Scientist: The target is the Co2+/Mg2+ efflux protein ApaG from a Planctomycetota bacterium.

Target sequence: MQERRPQTGHSDVVTEGIRVRVGAQYLPDQSDPDAGRFCFVYRVVISNEGDRWAQLCSRHWIIRDADNEVEEVHGAGVVGFQPALNPGESFDYVSGCPLRTSWGTMEGWFEMVREDGSRFRARIGRFFLAPTTAPISSVQP

Starting minibinder: MPLPSPDDVFEIGRMRGGRTYYPYAETPEAQEFLEEHAKPIDTDDEDELIQYAIDIIKKFFREFYSR

Colleague: All the structures and binding effects here are computed predictions, not laboratory measurements.

Scientist: What happens with E11Q in the binder's first strand, R16S in the following loop and I57V in its second helix?

Colleague: Together they are predicted to boost binding. Gln11 gives up a salt bridge to target Arg59 but still hydrogen-bonds to the Val79 backbone. Ser16 loses target Pro141 and adds a hydrogen bond to the Ser90 backbone, while the shorter Val57 lets go of target Val94. Binder Asp7 also gains a hydrogen bond to target Tyr42. No single mutation can be credited, and this design becomes the parent.

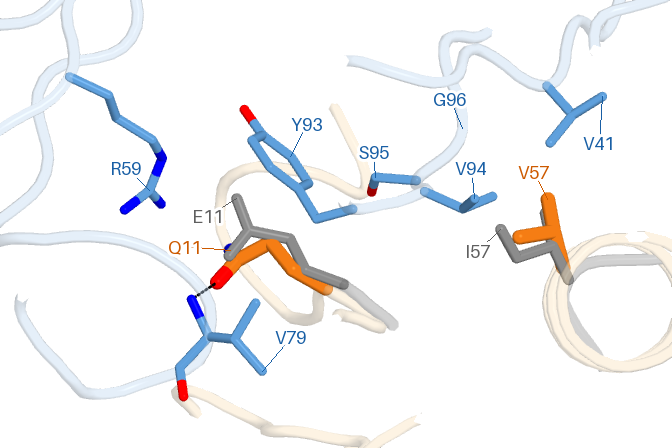
E11Q and I57V near target Val41, Arg59, Val79 and Val94, with old side chains gray, new ones orange and target residues blue. Here and below, any dashes link polar atoms that lie close in one sampled model; only those that persist from model to model count as bonds in the text.

Scientist: How about M15R in the first strand, with K58T and F61N in the second helix?

Colleague: Predicted binding is essentially unchanged, so the parent stays. Arg15 trades target Leu85 and Phe91 for Phe81. Thr58 and Asn61 both hydrogen-bond to target Gln30, but Phe61's broad packing against target Leu27, Cys39, Gly96 and Pro98 disappears. The binder shifts, and new contacts may offset that loss.

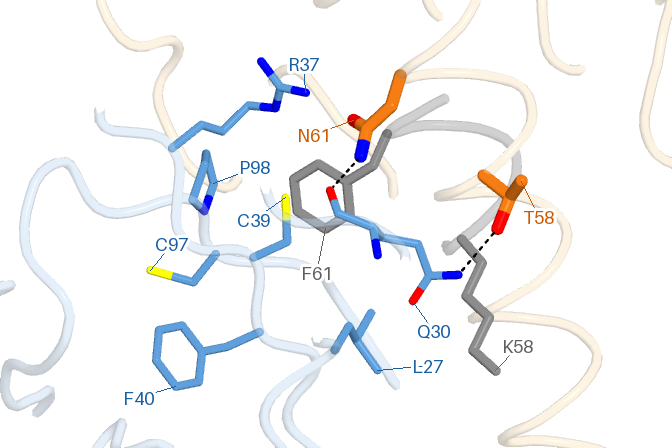
F61N and K58T with target Leu27, Gln30, Cys39 and Pro98.

Scientist: And P6M, in the N-terminal loop, with F61E?

Colleague: That pair is predicted to diminish binding. Met6 keeps target Gly96 but loses Pro98, Glu61 finds no lasting partner, and the binder moves. A carboxylate probably suits the largely nonpolar patch under Phe61 poorly, though either mutation could contribute.

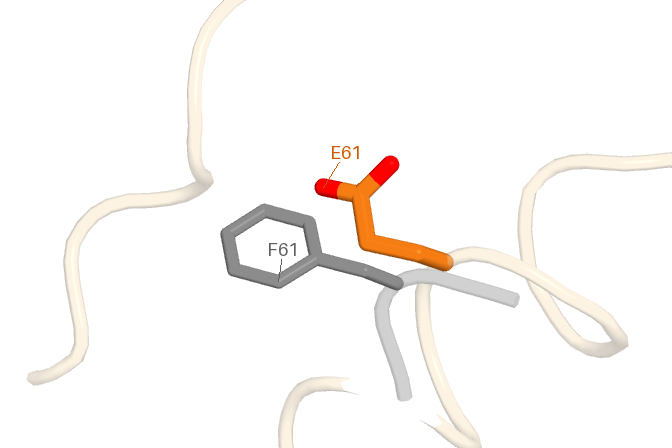
F61E, with the old binder overlaid on the new pose.

Scientist: What do the loop mutations S5E, D7P and Y21V do?

Colleague: They are predicted to diminish binding. Position 5 only grazes the target either way. Asp7 hydrogen-bonds to target Tyr42 and Trp61 and forms a salt bridge with Arg59, whereas Pro7 rests against Ile63, Val73 and Cys97. Binder Asp8 takes over part of that polar role, but Val21 cannot replace the tyrosine's hydrogen bond to target Asp92.

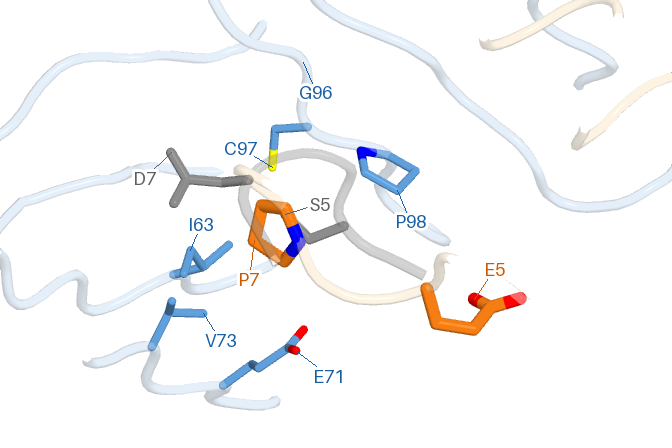
D7P and S5E near target Ile63, Val73, Cys97 and Pro98, with the old binder overlaid on the new pose.

Scientist: Suppose we combine P6R and F61Y with R14Y in the first strand?

Colleague: This trial is predicted to diminish binding sharply. Arg6 gains a salt bridge to target Glu71, and Tyr61 hydrogen-bonds to the target's Cys97 backbone while losing Pro98. Tyr14 keeps its backbone pairing with target Asp92 but loses the arginine's salt bridge to it. That loss may matter, although the three effects cannot be separated.

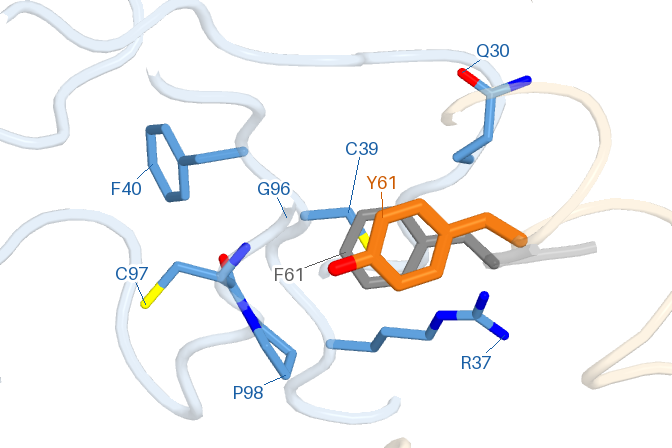
F61Y among target Gln30, Cys39, Cys97 and Pro98.

Scientist: What about D7F with I12W, also in the first strand?

Colleague: The combination is predicted to diminish binding. Phe7 reaches target Ile63, Val73, Cys97 and Met106, at the expense of the aspartate's side-chain bonds. Trp12 pairs with the target's Val94 backbone just as isoleucine does, so its bulk adds no contact. Binder Tyr21 also loses target Asp92.

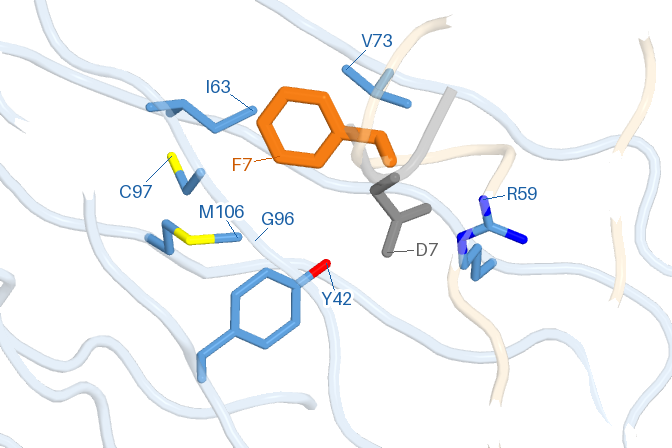
D7F with target Tyr42, Ile63, Val73, Cys97 and Met106.

Scientist: And D7P by itself?

Colleague: Alone, it is predicted to diminish binding. Pro7 lies against target Ile63, Val73, Cys97 and Met106, and binder Asp8 picks up target Tyr42 and Arg59. However, binder Pro6 comes away from target Gly96 and Pro98. In this parent, the rearranged loop apparently does not repay the loss of Asp7's polar network.

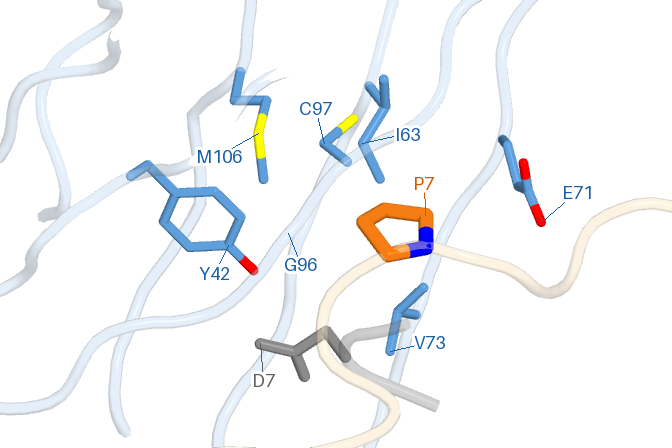
D7P with target Tyr42, Ile63, Val73, Cys97 and Met106.

Scientist: What comes of L3A and P4D near the N-terminus, plus K58R?

Colleague: They are predicted to leave binding about level, and the parent is kept. Ala3 loses the leucine's packing against target Pro98 and Arg100, and position 4 remains marginal. Arg58 exchanges contact with target Leu27 for a salt bridge to Asp29. Either these contacts matter little or the changes cancel.

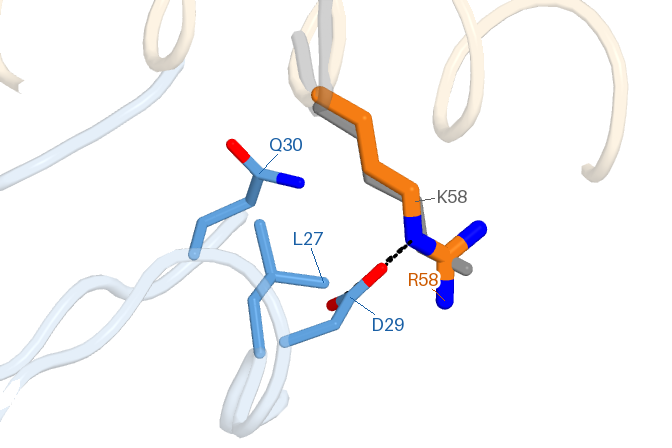
K58R beside target Leu27, Asp29 and Gln30.

Scientist: How does leucine fare at two positions, with D7L and F61L?

Colleague: The two are predicted to diminish binding. Leu7 swaps the aspartate's polar bonds for packing against target Ile63, Glu71, Val73 and Cys97. Leu61 retains only target Gln30 from the phenylalanine's patch, which suggests that a hydrophobic side chain there also needs the ring's reach.

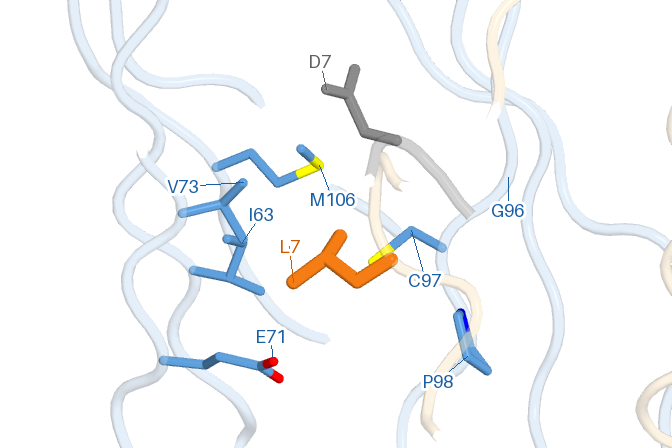
D7L near target Ile63, Glu71, Val73 and Cys97, with the old binder overlaid on the new pose.

Scientist: What about I12Y, S16L and K58H?

Colleague: These are predicted to diminish binding severely. In the parent, Ile12 and Ser16 pair with the backbone of target Val94 and Ser90, and Lys58 lies against target Leu27 and Gln30. The variant cannot be placed reliably on the target, so there are no trustworthy new contacts to explain the drop.

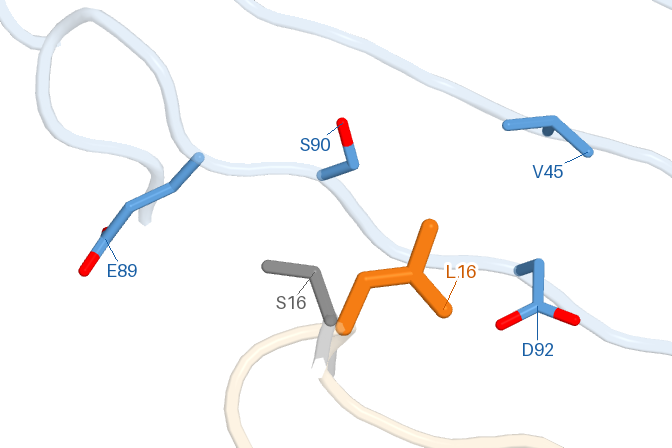
S16L near target Val45, Glu89, Ser90 and Asp92.

Scientist: And I12L, with I54K and Y65M in the second helix?

Colleague: Here too, the set is predicted to diminish binding. Leu12 preserves the backbone pairing. Lys54 leaves target Val41 and Ile136 and hydrogen-bonds to Gln25 and Gln30, while Met65 loses the tyrosine's contacts with target Arg37 and Pro98. Replacing a well-packed isoleucine with a charged residue is one plausible cost.

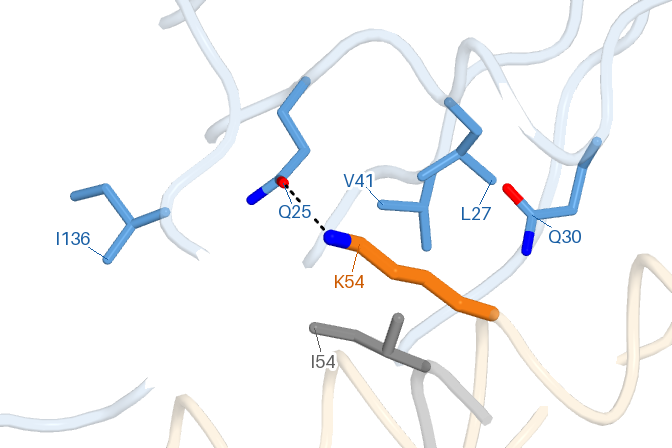
I54K with target Gln25, Leu27, Gln30, Val41 and Ile136.

Scientist: What if D7P is paired with Y65F?

Colleague: This pairing is predicted to boost binding, and it becomes the parent. Pro7 sits against target Ile63 and Cys97, while binder Asp8 engages target Tyr42 and Arg59. Phe65 loses target Arg37 and Pro98 and holds no stable contact. Since D7P alone is unfavorable, Y65F seems to make the difference, at least alongside proline, but the contacts do not show why.

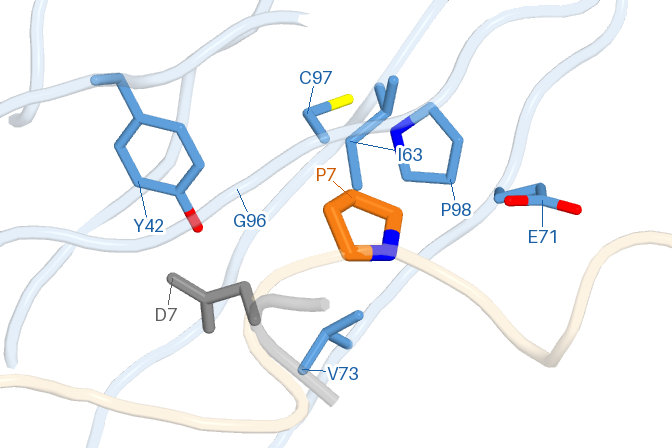
D7P near target Tyr42, Ile63 and Cys97, with the old binder overlaid on the new pose.

Scientist: What follows from V9W, just before the first strand, and F10E and Q11N within it?

Colleague: They are predicted to diminish binding greatly. Trp9 gains a backbone hydrogen bond to target Ser95 as position 10 loses its own, and Glu10 forms a salt bridge with target Arg59. The shorter Asn11 loses glutamine's hydrogen bond to target Val79 and its packing against Tyr93. Binder Asp8 also loses its hydrogen bonds to target Tyr42 and Arg59, so the new salt bridge may come at the cost of a wider network.

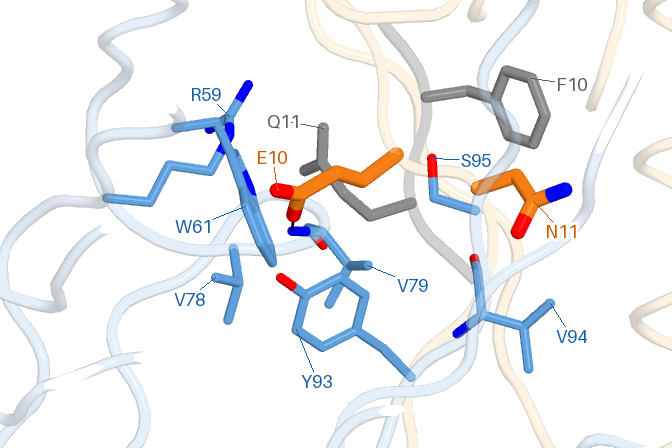
F10E and Q11N with target Arg59, Val79, Tyr93 and Ser95.

Scientist: And F10L alone?

Colleague: That mutation is predicted to boost binding and is carried forward. Leu10 keeps the backbone hydrogen bond to target Ser95 but drops the ring's packing against it. Binder Asp8 gains a hydrogen bond to that serine, and binder Phe65 now meets target Arg37 and Cys39. The smaller side chain may let the rest of the binder settle better.

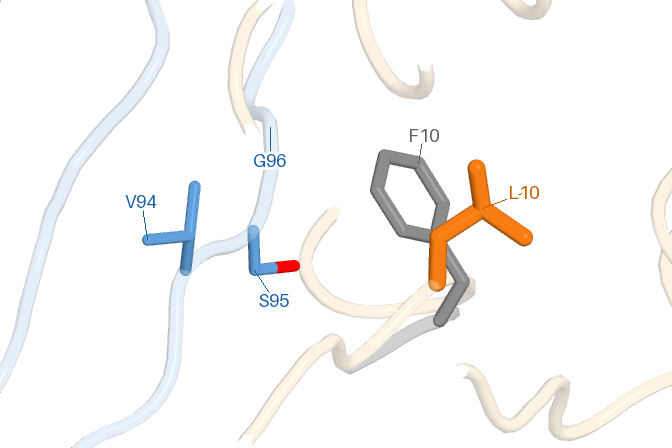
F10L beside target Val94, Ser95 and Gly96.

Scientist: What does E46D do in the second helix?

Colleague: It makes no real difference to predicted binding, so Glu46 stays. The shorter aspartate loses the salt bridge to target Arg43, suggesting that this ion pair contributes little.

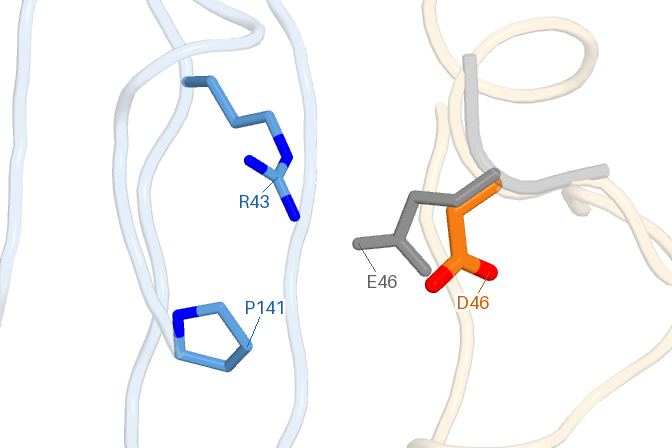
E46D near target Arg43 and Pro141.

Scientist: How about P23Y in the second strand, E26S in the loop beyond it and R62D in the second helix?

Colleague: The trio is predicted to diminish binding. Tyr23 merely brushes target Val79, where proline has no regular contact, and Ser26 loses the glutamate's salt bridge to target Arg59. Asp62 hydrogen-bonds to target Gln30, which the arginine hardly reaches. Meanwhile, binder Tyr21 loses its hydrogen bond to target Asp92.

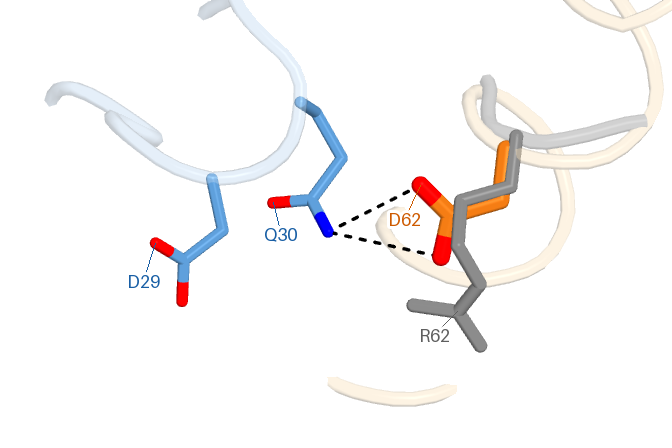
R62D beside target Asp29 and Gln30.

Scientist: And R62D with L49F, in the same helix?

Colleague: This version is also predicted to diminish binding. Leu49 has no consistent target contact, and Phe49 only skims target Asp92 and Val94. Asp62 again bonds to target Gln30, and binder Tyr21 again loses target Asp92. R62D is common to both trials, and its negative charge near target Asp29 could be unfavorable, but it never appears alone.

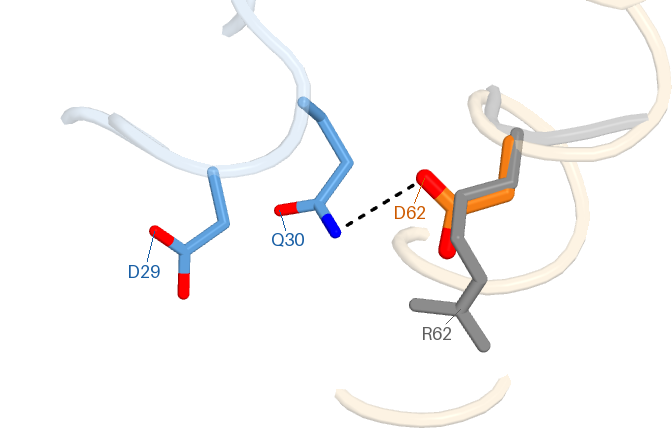
R62D with target Asp29 and Gln30.

Scientist: What about V9T?

Colleague: Binding is predicted to hold steady, and the parent remains. Valine and threonine are similar in shape, and both make only glancing contact with target Ser95, so the hydroxyl seems to add nothing.

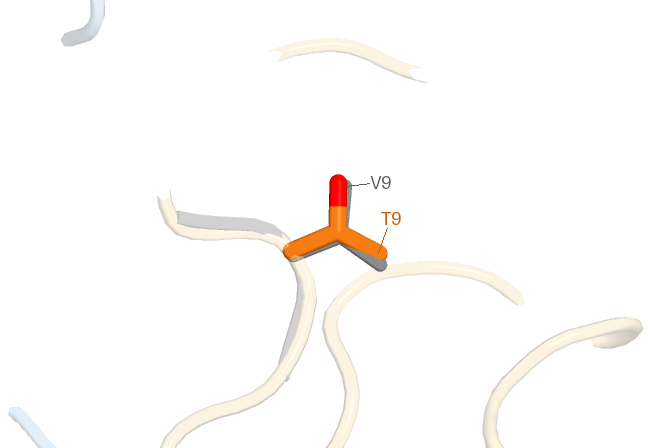
V9T in close-up.

Scientist: Which design comes out best overall?

Colleague: The one carrying D7P, F10L, E11Q, R16S, I57V and Y65F. It has a confidently modelled interface and is predicted to bind far better than the start.

Final sequence: MPLPSPPDVLQIGRMSGGRTYYPYAETPEAQEFLEEHAKPIDTDDEDELIQYAIDIVKKFFREFFSR

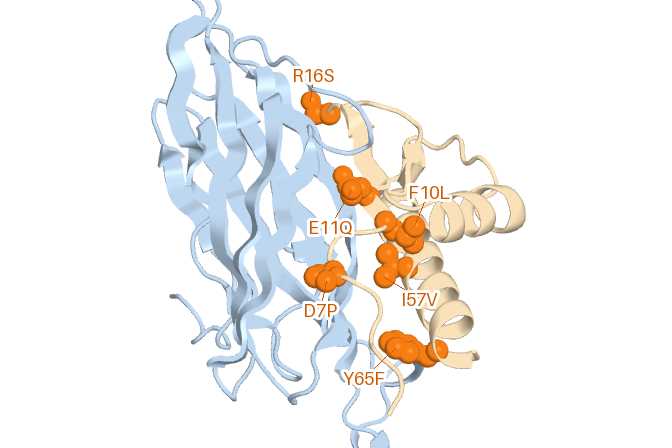
The final complex, with the target pale blue, the binder pale orange and side chains that differ from the start as orange spheres.

Scientist: So what does this target want from a binder?

Colleague: The predictions favor a strand running along the target's Ser90 to Ser95 stretch, held by backbone hydrogen bonds from binder positions 10, 12, 14 and 16. Leucine is preferred to phenylalanine at 10. Binder Gln11 reaches the target's Val79 backbone, Met15 covers target Leu85 and Phe91, and binder Arg14 and Tyr21 supply a positive charge and a hydrogen bond to target Asp92.

Ahead of the strand, they favor an aspartate facing target Tyr42, Arg59 and Trp61. Binder Asp8 fills that role once Pro7 rests against target Ile63, Val73 and Cys97, though that proline pays off only in company with Phe65.

The binder's second helix supplies mostly nonpolar packing: Ile50 and Ile54 against target Ile136, Val57 against target Val41, Phe61 across target Leu27, Cys39 and Pro98, and Phe65 against target Arg37 and Cys39. Binder positions 9 and 46 tolerate conservative changes.

The predictions discourage aromatics at binder positions 12 and 14, charges at 54 and 61, aspartate at 62, and remodelling 9 to 11 together. Those warnings come from combined mutations, so each is tentative. Above all, a new salt bridge or hydrogen bond is no guarantee of better predicted binding when established contacts are lost along the way.